# Shaping a minibinder for a mycobacterial transglutaminase-like protein

A tyrosine lies at the heart of this site, where three phenylalanines of the starting binder gather around it. It belongs to the target, a transglutaminase-like domain-containing protein from Mycobacterium. All structures and binding outcomes here come from computational prediction, and none has been measured.

Target sequence: MWRMRVVHTTGYAYQSPVTASYNEARLTPRSNTRQNVILNRVETIPATRSYRYIDYWGTAVTAFDLHAPHTELTVTSSSVVETERPEPPAAKATWADLESPAVIDRFDEVLRPTPHTPASKRVAAVGKRIMKYHEPADAVVAAARWARSEMDYLPGTTGVHSSGLDALDQGKGVCQDFAHLSLIVLRSMGIPGRYVSGYLHPKSDAAIGKTVEGRSHAWIQAWTGGWWNYDPTNETEITEQYISVGVGRDYTDVSPLKGIYSGLGVTDLDVDVEITRLA

Starting minibinder, 93 residues: MREEYKEKIEKILELMQEVQGRSFEDLMEYKDEFAEHISELLDELGEEELAEALLEMVREKNIKIDEGNVRRILSFFAFLIRDGEDVGVQVEQ

A model of the two together, with the target as the first chain:
Amino acid sequence: MWRMRVVHTTGYAYQSPVTASYNEARLTPRSNTRQNVILNRVETIPATRSYRYIDYWGTAVTAFDLHAPHTELTVTSSSVVETERPEPPAAKATWADLESPAVIDRFDEVLRPTPHTPASKRVAAVGKRIMKYHEPADAVVAAARWARSEMDYLPGTTGVHSSGLDALDQGKGVCQDFAHLSLIVLRSMGIPGRYVSGYLHPKSDAAIGKTVEGRSHAWIQAWTGGWWNYDPTNETEITEQYISVGVGRDYTDVSPLKGIYSGLGVTDLDVDVEITRLA
Amino acid sequence: MREEYKEKIEKILELMQEVQGRSFEDLMEYKDEFAEHISELLDELGEEELAEALLEMVREKNIKIDEGNVRRILSFFAFLIRDGEDVGVQVEQ
């Protein structure tokens, strides 16, 4: 069990003062079987009233708007979370189980292509090859390892409009792209898959009390008789180092901060994530 | 709550039930439909009083809707009605 503090600060600077903006922050972890949220606080500068709701996928969202001219917006989420290493997956579904109408109907939304995870005959051919040699749980790992092997990790190469296929064509990506490409393979094999957003402490041997620079992280969940987590970027099942925040079909369901504004445009986006292991 | 607002508020809540939990991008497709029902009440009551009127009816009639979604959906469409021309979109990563 780890206890961690995460401080996630993100800020926009606008080309000129905007008169209003509406924003939604997906920066609030929820308690589940492997993590216990002790506290979360989402603050804004300029300060404004906010509302919390639970979205369609079960992610906690802080919504807020600003009705006065502003040139900058800063959002800070502070969380203290206790994490456990997940139980090993008991996933025992066969390919026949996954092909049953009951499973397909149940998981329809996470079996379908999305704009970030489009269908591809090329990637489906990879999926078919994997299915020949692997049962479903092992096929998830094989798919994620394939996705990781096809691209070099290179920050700054993917925009918010990129798909896993675009990243594959460029041969470069970040955790978002590895997750999206993995999901394309999974869905082509009939394995329900979800995109997960959260945080990763960069050091497995983290010193208690030491604050380190972190980043938002992304990985996948797969259903092979039960839901379980796999990180294609680091080629591992998740550990105590991981905090989950959002879940959905792809990045667009879980982006950490998104909004609309009345004005000319954003000139700068600044993101800072600090993680401290407390216990 | 005034009797003259009850039918309008019921209609707004029916729409909110249909879209609750949806992303604000999905909600944008309902802009004209929500504006048709919300604009007059926003002008007459203001956003806070309209939110309280909506929540009063949710509680009074045990309407199946998350109260956070009521406030959030109202906030979003109020923004679109008042400030929604020439909007840009901003996304972290």

That tyrosine is target Tyr22. Each mutant is made from the current lead, the best design so far, and compared with it.

## Arginine 72 to tryptophan

Problem: Does arginine 72 to tryptophan reduce the binder's predicted hold on the target?

Solution: Yes, the predicted hold is greatly reduced. On the binder's fourth helix, Arg72 forms a salt bridge with target Glu24 and both touches and hydrogen-bonds to target Tyr53. The mutant has no reliable pose, so lost charge and added bulk are only plausible causes.

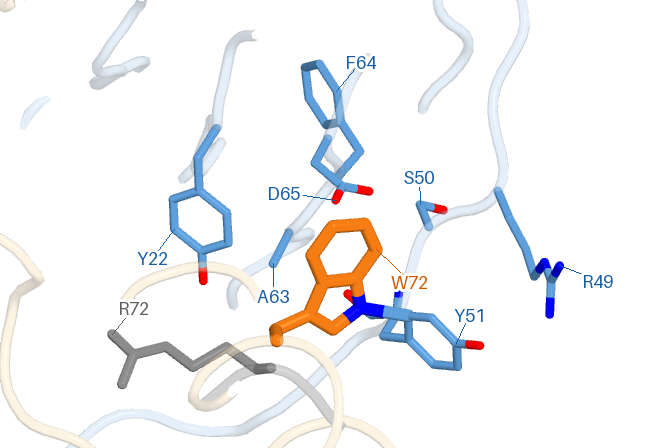
Arginine 72 to tryptophan, with the old side chain gray, the new one orange, and target residues, including Tyr22 and Tyr51, blue. Each close-up shows one of several predicted models, with close polar atoms joined by dashes; the text counts only contacts that most of the models share.

## Glutamate 25 to methionine

Problem: What is the predicted effect of glutamate 25 to methionine on binding?

Solution: Negative, and strongly so. Glu25, on the binder's second helix, makes a salt bridge with target Lys258. Methionine touches both that lysine and target Ile260, but nonpolar contact apparently cannot replace the charge pair.

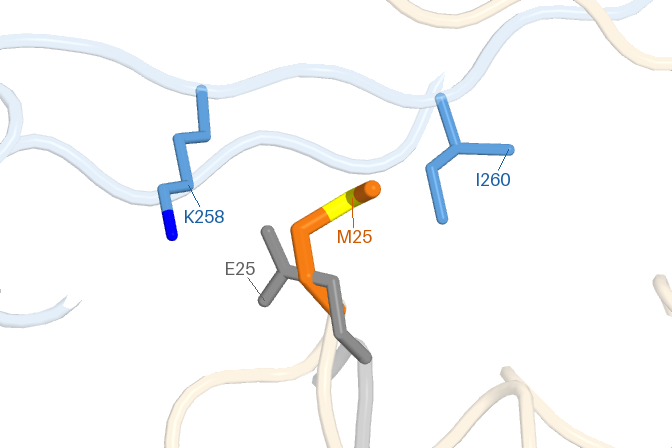
Glutamate 25 to methionine beside target Lys258 and Ile260.

## Phenylalanine 79 to serine

Problem: What is the binding verdict on phenylalanine 79 to serine?

Solution: Unfavorable, with much weaker predicted binding. From the fourth helix, binder Phe79 covers target Ala20, Ser21, Tyr22, Ile260 and Tyr261. The mutant cannot be placed with confidence, probably because a small polar side chain leaves this broad patch unfilled.

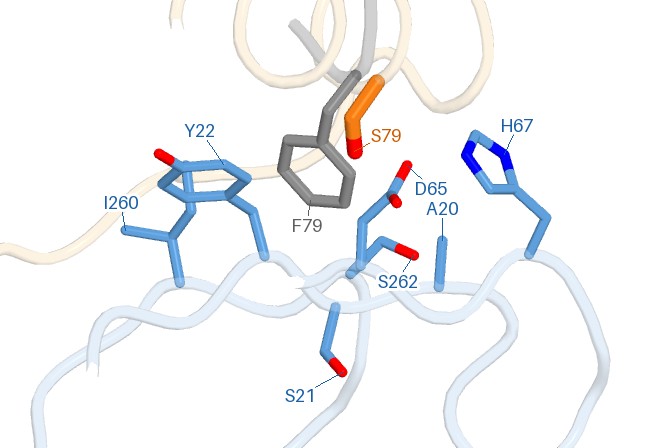
Phenylalanine 79 to serine, overlaid on the earlier pose, near target Ala20, Tyr22 and Ile260.

## Glutamate 25 to histidine

Problem: True or false: glutamate 25 to histidine boosts predicted affinity.

Solution: False; predicted affinity falls sharply. Histidine touches target Lys258 without a salt bridge, and neighboring binder Phe24 loses contact with target Lys258, Gly259 and Ile260. Together with the methionine mutant, this suggests that position 25 needs its negative charge.

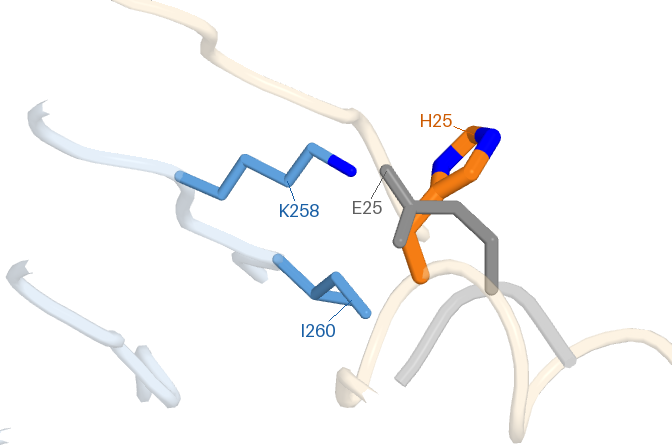
Glutamate 25 to histidine beside target Lys258 and Ile260.

## Glutamine 90 to histidine

Problem: How does the glutamine 90 to histidine mutant rank against the current lead?

Solution: Above it in predicted binding, so it becomes the current lead. Position 90 lies on the binder's strand, which pairs with a target strand through backbone hydrogen bonds. Histidine keeps glutamine's contacts, including hydrogen bonds to target Tyr14 and Asn23, and also reaches target Val266. That extra packing may explain the gain, though binder Ser75 and Gln93 pick up contacts too.

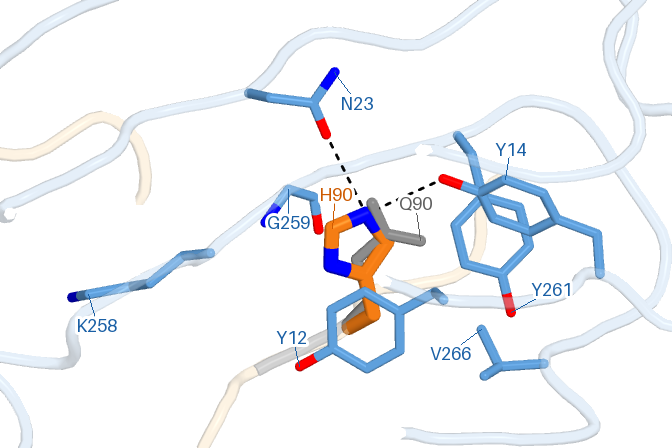
Glutamine 90 to histidine among target Tyr12, Tyr14, Asn23 and Val266.

## Arginine 72 to serine

Problem: If I change arginine 72 to serine, does predicted binding go down?

Solution: Yes, it drops steeply. Serine hydrogen-bonds to target Glu24 and Tyr53, but the salt bridge is gone, and binder Gly21 loses its backbone bond to target Tyr56. A short, neutral hydrogen-bonding group seems a poor substitute for arginine's reach and charge.

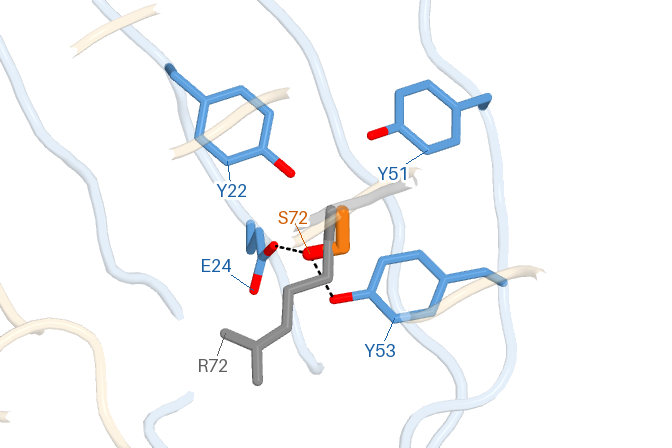
Arginine 72 to serine near target Glu24 and Tyr53, with the old binder overlaid on the new pose.

## Serine 23 to aspartate

Problem: Does serine 23 to aspartate reduce the binder's predicted hold?

Solution: No, the predicted hold becomes firmer. Ser23, in a binder loop, only grazes target Arg26. Aspartate forms a salt bridge with target Lys258, and giving that lysine a second acidic partner alongside binder Glu25 is the likely benefit. The current lead now carries Asp23 and His90.

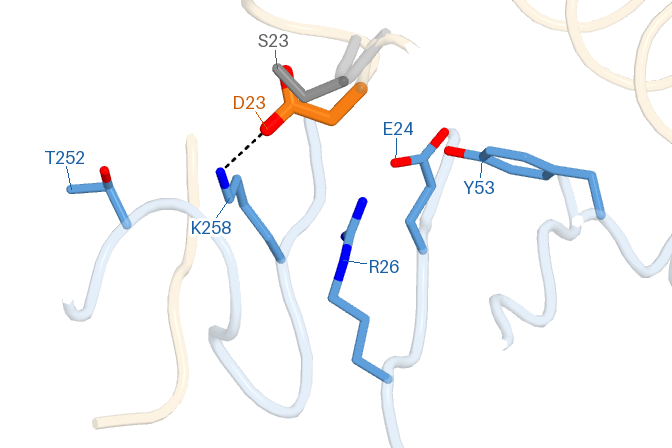
Serine 23 to aspartate near target Arg26 and Lys258.

## Glutamate 92 to glutamine

Problem: What is the predicted effect of glutamate 92 to glutamine?

Solution: Neutral. In the binder's tail, glutamine loses a hydrogen bond to target His8, gains one to the backbone of target Gly11 and keeps those to target Thr10 and Leu257. The charge appears dispensable, but with no clear gain the current lead keeps Glu92.

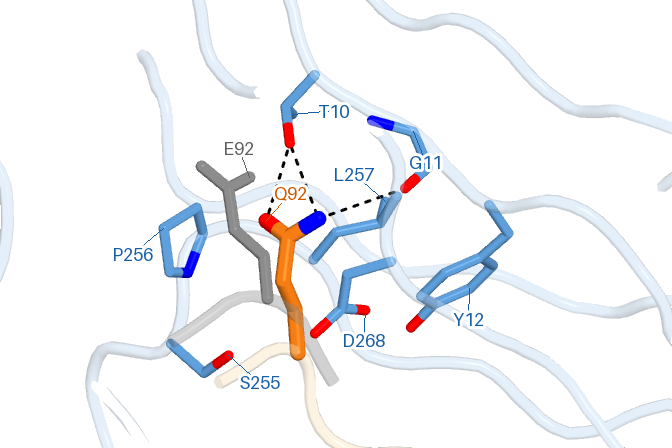
Glutamate 92 to glutamine near target Thr10, Gly11 and Leu257.

## Histidine 90 to leucine

Problem: What is the binding verdict on histidine 90 to leucine?

Solution: Indifferent, with no real change predicted, so His90 stays. Leucine gives up the hydrogen bonds to target Tyr14 and Asn23 but still rests against target Tyr12 and Val266 and keeps the backbone bond to target Gly259. Histidine and leucine both reach Val266, unlike glutamine, suggesting that packing matters more here than side-chain hydrogen bonds.

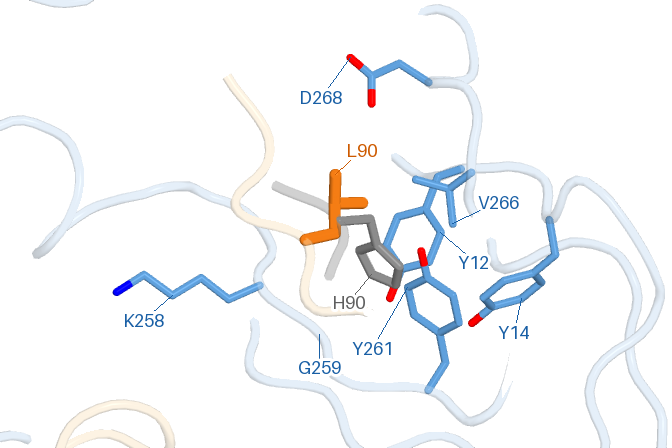
Histidine 90 to leucine among target Tyr12, Tyr14 and Val266.

## Glycine 68 to glutamate

Problem: True or false: glycine 68 to glutamate boosts predicted affinity.

Solution: False; predicted affinity is far lower. Gly68, on the binder's fourth helix, skims target Tyr51, Arg52 and Tyr53. Glutamate presses against Tyr51, while binder Phe24 parts from target Tyr22 and binder Glu48 loses its salt bridge to target Arg49. There may be too little room for this side chain without disturbing the fit.

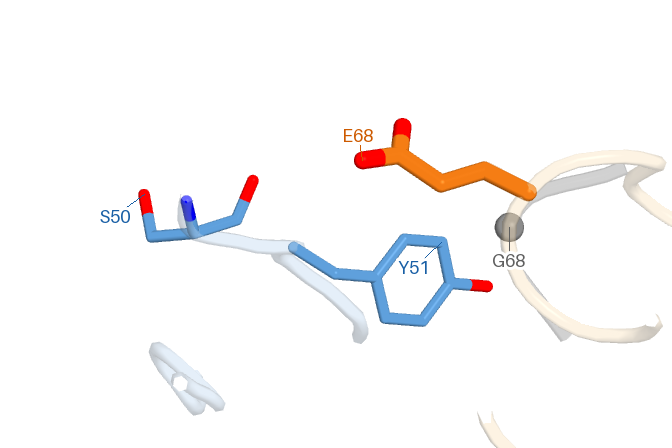
Glycine 68 to glutamate near target Ser50 and Tyr51, with the old binder overlaid on the new pose.

## Valine 91 to aspartate

Problem: How does the valine 91 to aspartate mutant rank against the current lead?

Solution: Level with it in predicted binding, so Val91 stays. On the binder's strand, valine touches target Val160, Tyr251 and Lys258, whereas aspartate touches only the lysine. Either the lost packing matters little or the nearby positive charge compensates, although no salt bridge appears.

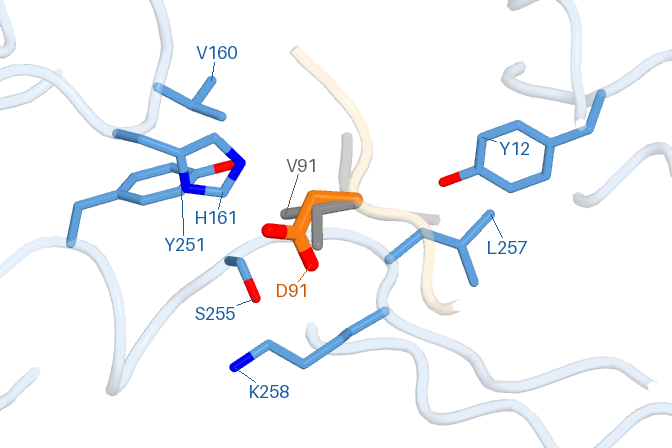
Valine 91 to aspartate near target Val160, Tyr251 and Lys258.

## Serine 75 to isoleucine

Problem: If I change serine 75 to isoleucine, does predicted binding go down?

Solution: No, it goes up. On the binder's fourth helix, Ser75 rests against target Tyr22 alone, while isoleucine also reaches target Tyr51, Phe64 and Asp65. The larger hydrophobic side chain probably fills this aromatic-rich patch better. Ile75 joins Asp23 and His90 in the current lead.

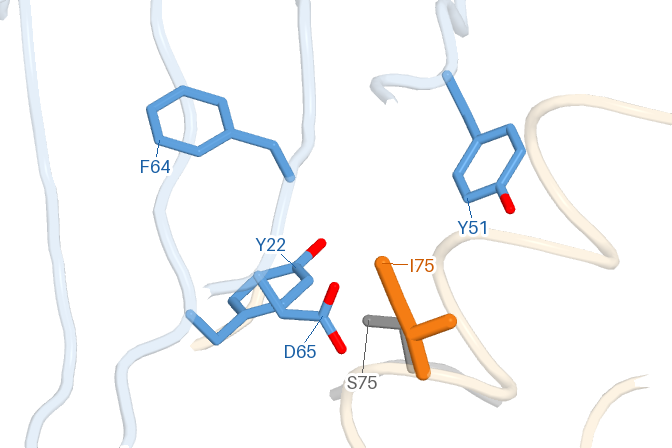
Serine 75 to isoleucine among target Tyr22, Tyr51, Phe64 and Asp65.

## Glutamate 47 to arginine

Problem: Does glutamate 47 to arginine reduce the binder's predicted hold?

Solution: No, the predicted hold is essentially unaffected. Glu47, on the binder's third helix, sits near the like charge of target Asp65, and arginine turns that pairing into a salt bridge. The contacts do not explain why this brings no gain. The current lead keeps Glu47.

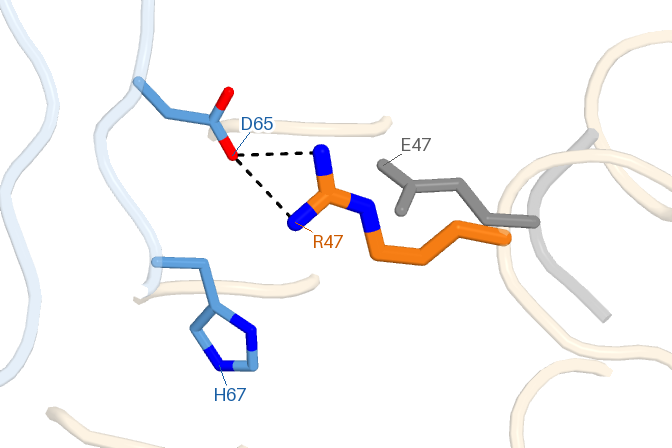
Glutamate 47 to arginine near target Asp65 and His67.

## Isoleucine 75 to tryptophan

Problem: What is the predicted effect of isoleucine 75 to tryptophan?

Solution: Neutral. Tryptophan still meets target Tyr22, Tyr51 and Asp65, and trades target Phe64 for Arg49 and Ser50. Meanwhile, binder Glu48 loses its salt bridge and binder Phe79 parts from target Tyr22. Gains and losses from the extra bulk seem to cancel, and Ile75 stays.

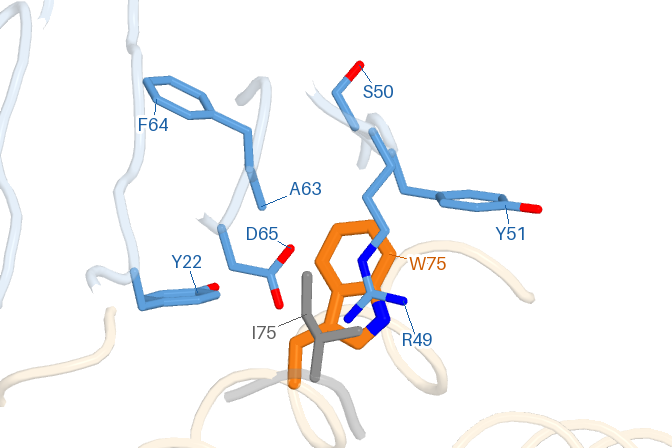
Isoleucine 75 to tryptophan among target Tyr22, Arg49, Tyr51 and Asp65.

## Phenylalanine 76 to valine

Problem: What is the binding verdict on phenylalanine 76 to valine?

Solution: Unfavorable, with far weaker predicted binding. Phe76, on the binder's fourth helix, leans on target Tyr22, whereas valine merely brushes target Ile260. Binder Glu25 and Glu48 also lose their salt bridges, so the ring may help seat the wider interface.

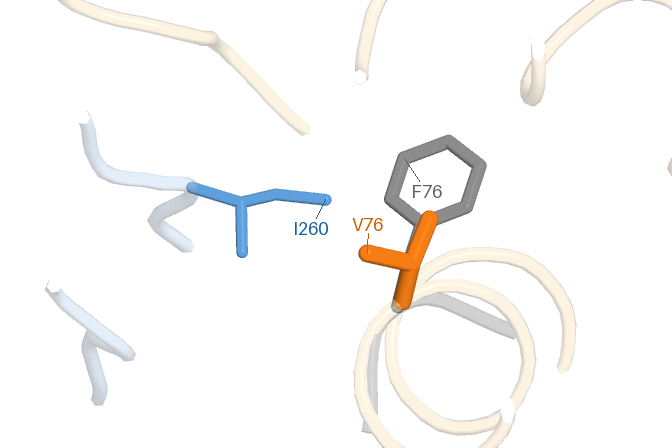
Phenylalanine 76 to valine near target Ile260, with the old binder overlaid on the new pose.

## Arginine 72 to glycine

Problem: True or false: arginine 72 to glycine boosts predicted affinity.

Solution: False; predicted affinity drops a long way. Glycine loses the contacts with target Glu24 and Tyr53 and scarcely reaches target Tyr22. It may also loosen the helix, but the simplest reading of tryptophan, serine and glycine together is that Glu24 needs a positive partner.

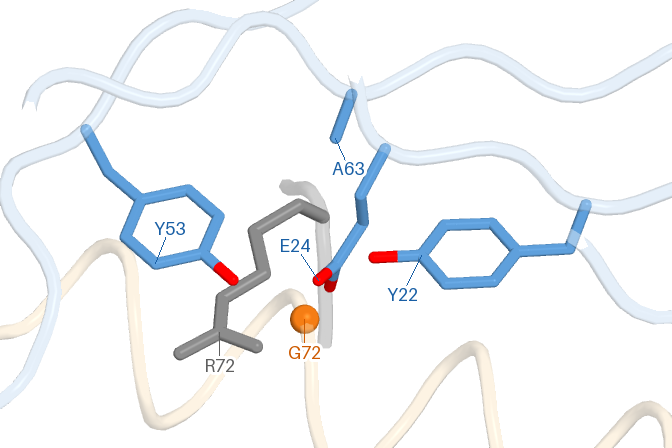
Arginine 72 to glycine near target Tyr22, Glu24 and Tyr53.

## Glycine 21 to proline

Problem: How does the glycine 21 to proline mutant rank against the current lead?

Solution: Far below it in predicted binding. Gly21, in a binder loop, shares a backbone hydrogen bond with target Tyr56. With proline, the position has no lasting contact, the binder shifts, and its Asp23 loses the salt bridge to target Lys258. Proline restricts the backbone and lacks an amide hydrogen, and either could upset this loop.

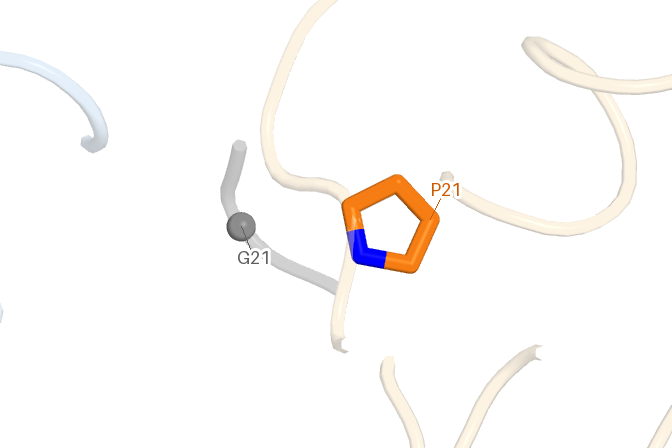
Glycine 21 to proline, with the old binder overlaid on the new pose and no target residue near enough to show.

## The resulting design

The best design overall carries serine 23 to aspartate, serine 75 to isoleucine and glutamine 90 to histidine. It is predicted to bind far better than the starting design, and its interface is modeled with confidence.

Final sequence: MREEYKEKIEKILELMQEVQGRDFEDLMEYKDEFAEHISELLDELGEEELAEALLEMVREKNIKIDEGNVRRILIFFAFLIRDGEDVGVHVEQ

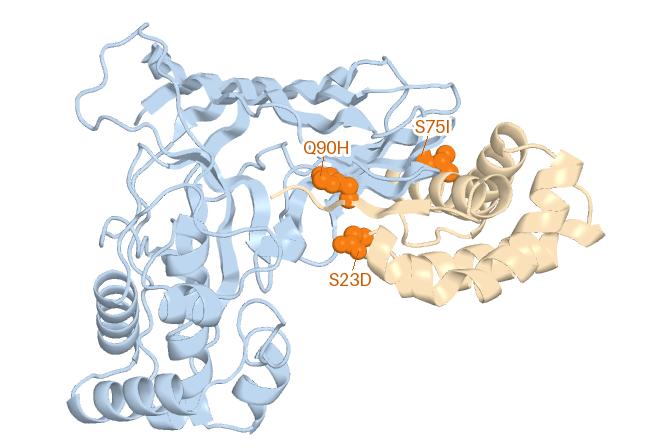
The final complex, with the target pale blue, the binder pale orange, and binder Asp23, Ile75 and His90 as orange spheres.

## What this target wants from a binder

The predictions favor a hydrophobic cluster around target Tyr22, with aromatic rings at binder positions 76 and 79 and a substantial nonpolar side chain at 75, where isoleucine does as well as tryptophan. Binder Phe24 belongs to this cluster too, although no mutant tests it. Beside the cluster, they favor matched charges: arginine at binder position 72 for target Glu24, and acidic residues at binder positions 23 and 25 for target Lys258.

Along the binder's strand and tail, backbone pairing with the target persists while side chains have more freedom. Position 90 does best with histidine or leucine, both of which reach target Val266. The mutations tried at binder positions 91 and 92 make little predicted difference, as does the added salt bridge at 47.

The predictions argue against shrinking binder Phe76 or Phe79, removing the charge of binder Glu25 or Arg72, and replacing the binder's closely approaching glycines with proline at 21 or glutamate at 68.